Target, a carbonic anhydrase or acetyltransferase of the isoleucine patch superfamily from Actinomycetes: MPLFSFEGASPQVHPDAWIAPTATLIGDVTVEKGASVWYGAVIRADFGPIVIREGANVQDNSVIHSGGGTPTEVGKNVTVGHQCLVHDCTVGEQALIGNGSTVLDKSVIGPRSLVAAGATVTPGTEVPAETIAMGSPAKKFVPLTDSARLWVEHNAGIYQDLARRHRDGSEPV

Starting minibinder: RRKTAAERETERLWREMLRIVRRARRNGGKYTREFSQELFRVGREFVDEALNGSDSEQNKLDGVAALAAL

This is the structural model for those sequences.
């Protein structure tokens, strides 16, 4: 059972969301319809709330934390790739947080934007809508290319189907 | 400027990904196992060509974007 209360707050998971058996959710966490939290992910809301919006996916071994400065929001149909850190920030609808990247306090990732794999979005950074953000620290911003838009548009739907397949077709052995 | 062989191959792979997506849209936009497998297979080839075969800044950005999703 991967859900834990903390100081009277408990995770609220929509019945149509999927939480992997090895994911850990603690405290004031909301996971909305069709969202998924993958193996080894940790979502910990002990200083402030965390919301995982409809259809979003938080992939394997990623950490979502709310440190009390800003509620952490993962927007509708957002992808948080493998091994990411999302901390005290707002991720706009349909954005793609690339594998291994870090998104820090009071930053805002605009809708349908892409944070490149391994990038570090430092505190207070505003990434505009439909933008590729690159670097550590992320200082190179360019408009989405047509091919980047393809991934941004389709990745959430792919993971929504994959989450259903894991829920129905994966068992402990 | 004439396109290199690698740039032409990257464009071919991009057009192939577009065909895959268009086919899925004609089938009601469903994200089937077959759709995802085909898209990711071509996407991996696209990453290889975009990052390793081309000096184009555009193709490097496209490769970085695909790598973020794969």
């Amino acid at each position: 059972m991967p859900l834990f209360s903390f100081e009277g707050a408990s995770p609220q998971v929509h019945p149509d969301a999927w939480i992997a058996p090895t994911a850990t959710l603690i405290g004031d966490v909301t996971v909305e319809k069709g969202a998924s939290v993958w193996y080894g992910a940790v979502i910990r809301a002990d200083f402030g709330p965390i919301v995982i919006r409809e259809g979003a996916n938080v992939q394997d071994n990623s950490v979502i934390h709310s440190g009390g400065g800003t509620p952490t929001e993962v927007g509708k149909n957002v992808t948080v790739g493998h091994q990411c850190l999302v901390h005290d920030c707002t991720v706009g609808e349909q954005a793609l947080i690339g594998n291994g990247s870090t998104v820090l306090d009071k930053s805002v990732i605009g809708p349908r934007s892409l944070v490149a794999a391994g990038a570090t979005v430092t505190p207070g950074t505003e990434v505009p809508a439909e933008t590729i953000a690159m670097g550590s620290p992320a200082k190179k911003f360019v408009p989405l290319t047509d091919s980047a838009r393809l991934w941004v548009e389709h990745n959430a739907g792919i993971y929504q189907d994959l989450a259903r397949r894991h829920r129905d077709g994966s068992e402990p052995v | 400027r004439r396109k290199t062989a690698a740039e032409r191959e990257t464009e071919r792979l991009w057009r192939e990904m577009l065909r895959i997506v268009r086919r899925a849209r004609r089938n009601g936009g469903k994200y089937t196992r077959e759709f995802s497998q085909e898209l990711f297979r071509v996407g991996r080839e696209f990453v290889d060509e975009a990052l390793n075969g081309s000096d184009s800044e555009q193709n490097k950005l496209d490769g970085v974007a695909a790598l973020a999703a794969l």

All structures and outcomes below were predicted by computation, and none was tested experimentally.

## Round 1: Glu57Phe + Asp62Gly

Glu57Phe + Asp62Gly was predicted to make the design bind worse, so the starting sequence remained the baseline. In binder helix 3, Glu57 had formed a salt bridge with target Lys140, and Asp62 had hydrogen-bonded to target Thr145 and Ser147. Without both carboxylates, the binder could not be placed reliably.

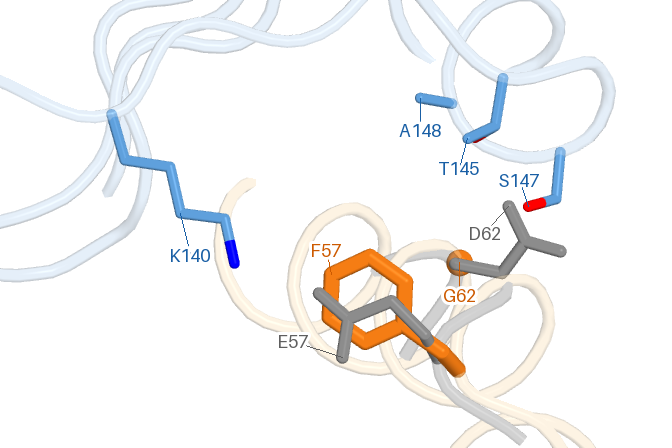
Glu57Phe + Asp62Gly near target Lys140, Thr145 and Ser147, with old side chains gray, new ones orange and target residues blue. Here and below, any dashes link polar atoms that lie close in one sampled model; the text goes by what most predictions agree on, which may be fewer bonds.

## Round 2: Ala66Arg

With Ala66Arg, the modelled complex appeared far less stable than the baseline. The helix 3 alanine had rested against target Trp151, and the variant had no dependable binding geometry. A long, charged side chain probably could not fit beside that ring.

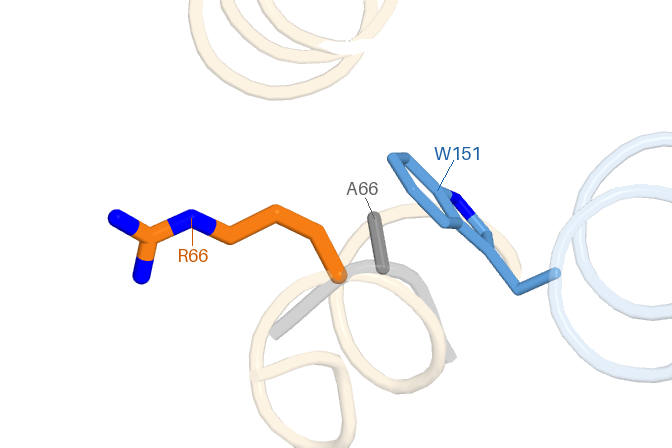
Ala66Arg beside target Trp151.

## Round 3: Val64Met + Leu67Gln

Given Val64Met + Leu67Gln, the variant was expected to surpass the baseline in binding, and both helix 3 substitutions were kept. Val64 had touched target Ala116, whereas the longer methionine reached target Met134. Leu67 had grazed target Asn99, with which Gln67 made a backbone hydrogen bond. Some polar contacts disappeared elsewhere, and neither substitution could be credited alone.

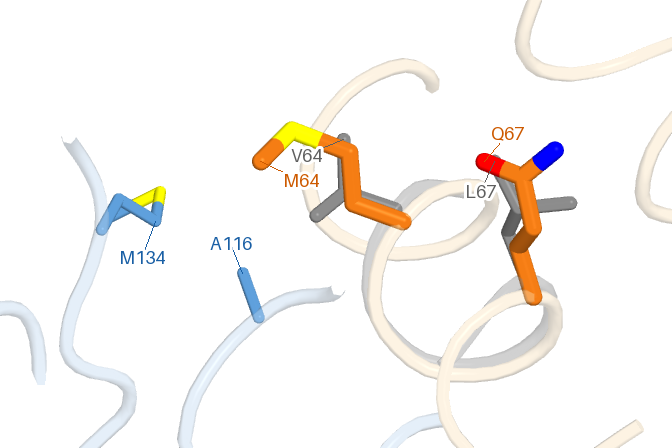
Val64Met + Leu67Gln with target Ala116 and Met134.

## Round 4: Asp62Ser

Asp62Ser was predicted to reduce affinity relative to the baseline. The aspartate's hydrogen bond to target Thr145 gave way to a backbone hydrogen bond with target Ser147. A short, neutral hydroxyl seemed a poor replacement for the carboxylate.

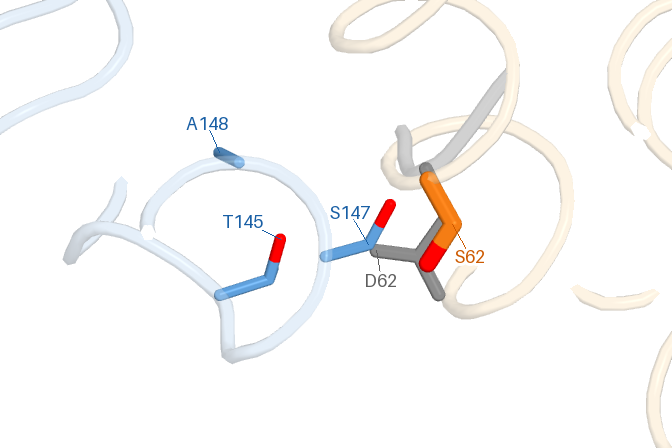
Asp62Ser near target Thr145 and Ser147.

## Round 5: Ser36Leu

Ser36Leu greatly weakened predicted binding. The helix 2 serine had only brushed target Ile158, and with leucine no convincing arrangement of the complex emerged. There may have been too little room for the larger side chain.

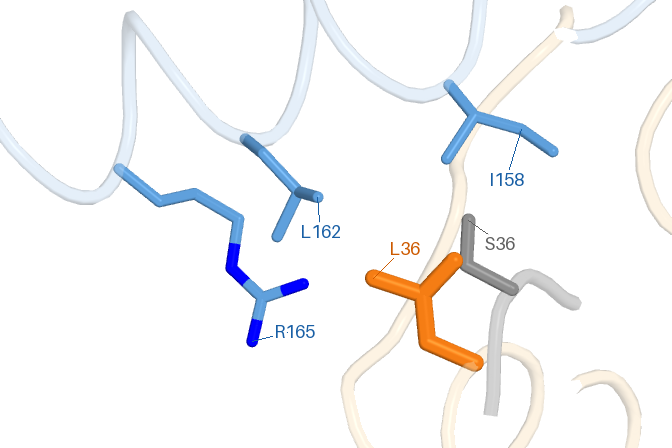
Ser36Leu near target Ile158, Leu162 and Arg165.

## Round 6: Phe40Tyr + Ala66Leu

Phe40Tyr + Ala66Leu made the design bind worse in the model. In helix 2, Tyr40 kept phenylalanine's contacts with target Trp151 and Ile158 and added a hydrogen bond to target Asn155. Leu66 touched target Ser147 as well as Trp151. However, binder Met64 and Ala65 lost packing, suggesting that added bulk had shifted helix 3.

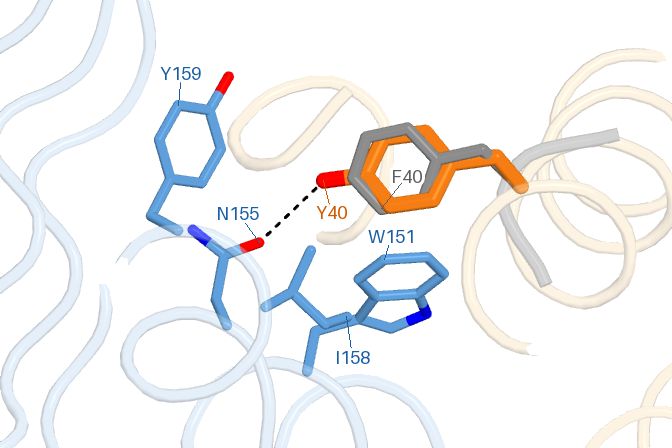
Phe40Tyr among target Trp151, Asn155 and Ile158.

## Round 7: Ala24Phe

Carrying Ala24Phe, the computed complex appeared more stable, and this variant became the baseline. The helix 1 alanine had made no lasting target contact, whereas phenylalanine reached target His154. Binder Tyr31 also gained contact with target Asp161. The new ring probably filled unused space against the histidine.

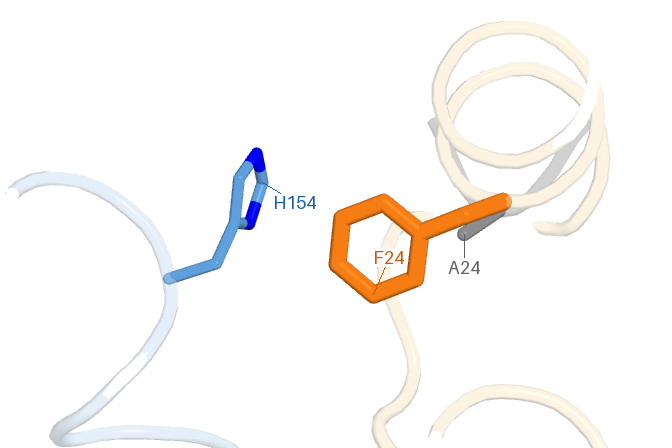
Ala24Phe beside target His154.

## Round 8: Tyr31Leu

With Tyr31Leu, the variant was expected to fall far short of the baseline in binding. At this loop position, leucine still touched target Gly157, Ile158 and Asp161, but lost tyrosine's hydrogen bond and packing with target His154. Hydrophobic bulk apparently could not replace a ring bearing a hydroxyl.

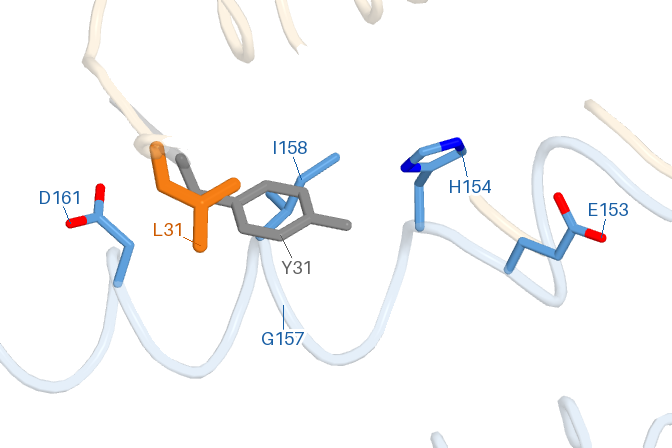
Tyr31Leu with target His154, Gly157, Ile158 and Asp161.

## Round 9: Leu61Tyr + Met64Pro

Leu61Tyr + Met64Pro was predicted to lower affinity. In helix 3, Leu61 had nestled against target Met134, Val142 and Thr145, with binder Met64 also covering Met134. Their replacements merely skimmed target Ser147 and Ala117, respectively. Tyrosine may have been too large, proline may have distorted the helix, or both.

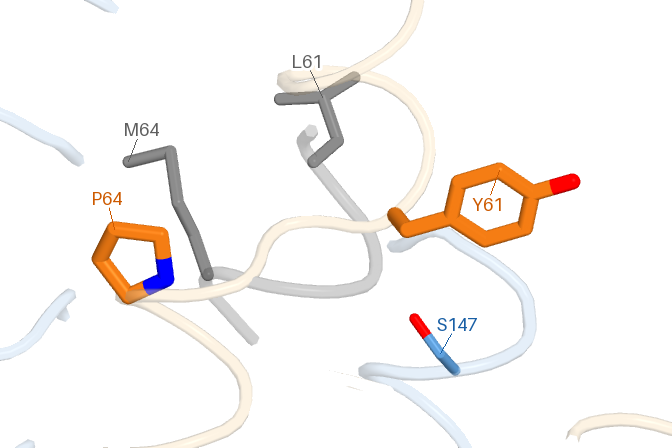
Leu61Tyr + Met64Pro near target Ser147, with the old binder overlaid on the new pose.

## Round 10: Glu57Phe

Glu57Phe had essentially no effect on predicted binding and was not kept. The salt bridge to target Lys140 became packing against Lys140 and Val142, apparently an even trade. This pointed to Asp62Gly as the likelier problem in round 1, although the baseline had since changed.

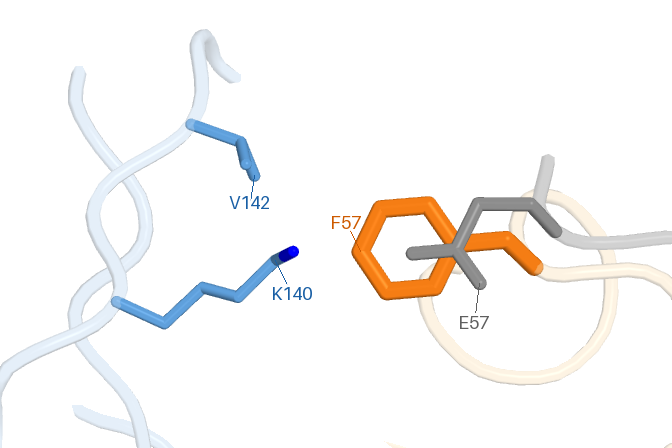
Glu57Phe beside target Lys140 and Val142.

## Round 11: Arg33Pro

Arg33Pro was predicted to make the design bind better, and it joined the baseline. The arginine had placed its positive charge near target Arg165, while proline kept the contact without the charge. Relief of repulsion was a plausible cause, and proline is often tolerated near the start of a helix, as here in helix 2. Binder Met17 also gained packing against target Ser147, Leu150 and Trp151.

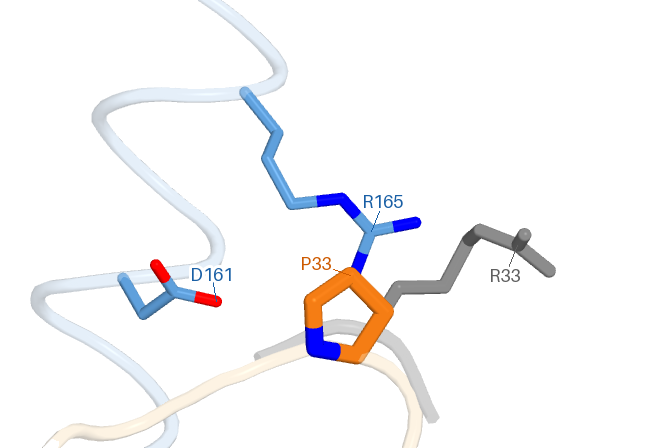
Arg33Pro near target Asp161 and Arg165.

## Round 12: Ser36Thr

With Ser36Thr, the modelled complex appeared about as stable as the baseline, so serine stayed. Threonine turned a glancing contact with target Ile158 into real packing. Together with round 5, this suggested room for an extra methyl group but not for leucine.

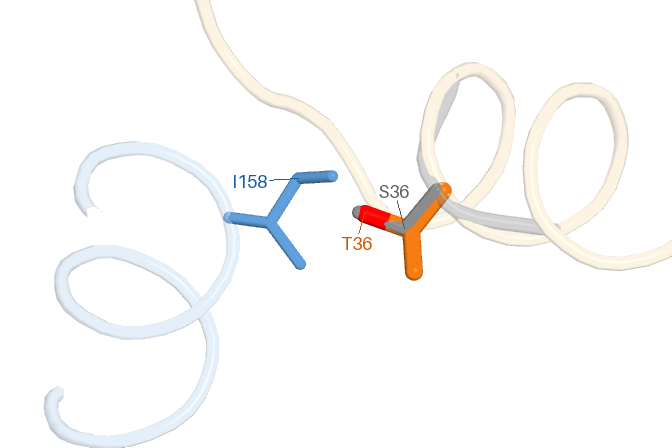
Ser36Thr beside target Ile158.

## Round 13: Trp14Lys + Asp62Tyr

Given Trp14Lys + Asp62Tyr, binding was expected to fall far below the baseline. In helix 1, Trp14 had covered target Asp146, Ser147 and Leu150, whereas lysine found no steady partner. Tyr62 lay against target Thr145 and Ser147 without aspartate's hydrogen bonds. Either loss could have contributed.

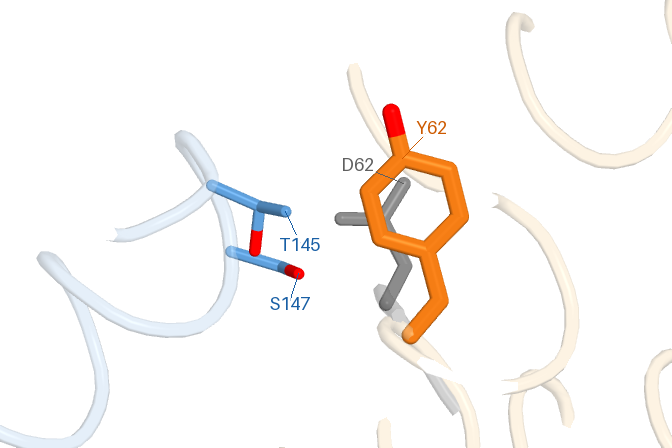
Asp62Tyr with target Thr145 and Ser147.

## Round 14: Tyr31Asn + Ala68Val

Tyr31Asn + Ala68Val was predicted to reduce affinity sharply. In helix 3, Ala68 had touched target Leu114, and valine added target Leu96, Gly98, Ala116 and Ala117. Asn31, however, lost hold of target His154 and Ile158. Round 8 made the missing tyrosine the likelier cause, leaving valine's own effect unknown.

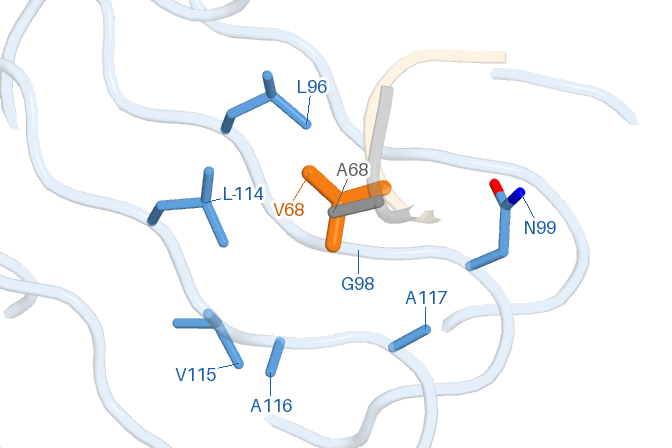
Ala68Val among target Leu96, Gly98, Leu114, Ala116 and Ala117.

## Round 15: Val21Ser + Gln67Trp

Val21Ser + Gln67Trp weakened computed binding. In helix 1, valine's packing against target His154 became a serine hydrogen bond, plus contact with target Leu150. Trp67 made a backbone hydrogen bond with target Asn99 and leaned on target Ala117, both of which glutamine had only grazed in this baseline. Packing lost by binder Met17 and Phe46 may have outweighed these gains.

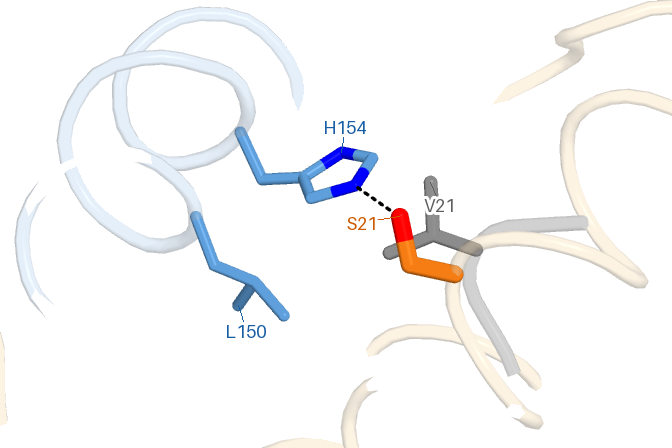
Val21Ser near target Leu150 and His154.

## Round 16: Ala69Pro

Ala69Pro made the design bind worse in the prediction. At the end of helix 3, proline kept alanine's contact with target Trp151 and added target Leu96. Elsewhere, hydrogen bonds to target Asn99 appeared, while binder Arg25 lost its salt bridge to target Glu153. These mixed changes did not clearly explain the result.

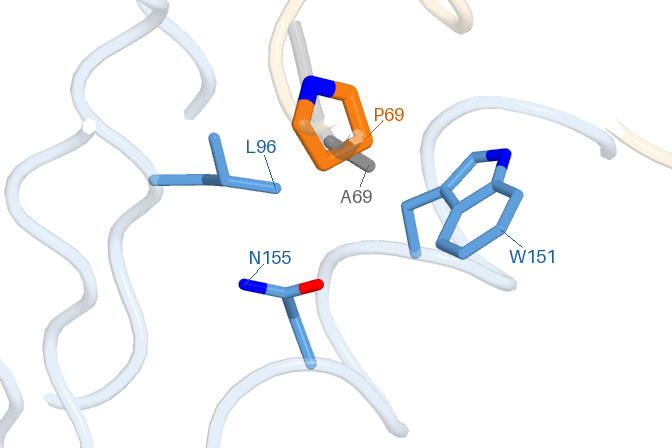
Ala69Pro near target Leu96, Trp151 and Asn155.

## The resulting design

The best design came from round 11 and carried Ala24Phe + Arg33Pro + Val64Met + Leu67Gln. It was predicted to bind far better than the starting design, with a confidently modelled interface.

Final sequence: RRKTAAERETERLWREMLRIVRRFRRNGGKYTPEFSQELFRVGREFVDEALNGSDSEQNKLDGMAAQAAL

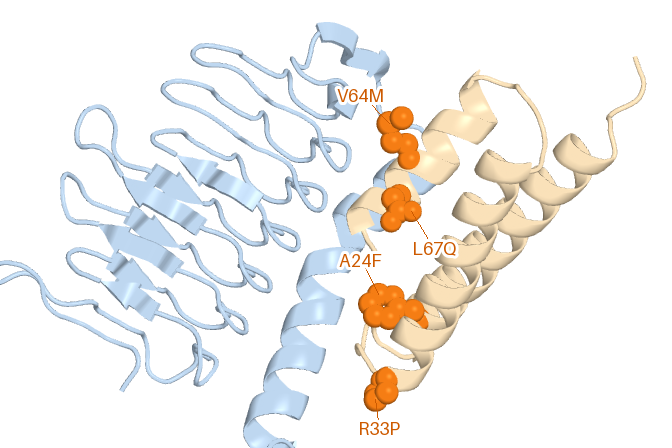
The final complex, with the target pale blue, the binder pale orange and the substituted side chains as orange spheres.

## What this target wants

The predictions favored largely hydrophobic coverage of the target's helical surface around Leu150, Trp151, His154 and Ile158. Binder Tyr31 supplied a ring and a hydrogen bond at target His154, and Phe24 added a second ring. Binder Trp14, Met17, Val21, Leu39 and Phe40 extended the coverage, although none was varied alone.

In binder helix 3, the favored arrangement placed Leu61 and Met64 against target Met134, the Asp62 carboxylate at target Thr145 and Ser147, and small alanines at 66 and 69 against target Trp151. Binder position 33 fared better with uncharged proline facing target Arg165, while position 57 accepted glutamate or phenylalanine.

The predictions argued against replacing binder Tyr31 or Asp62, placing large side chains at 36 or 66, putting proline in helix 3, or bringing positive charge near target Arg165. Extra contacts alone did not ensure better predicted binding, especially when established ones were lost.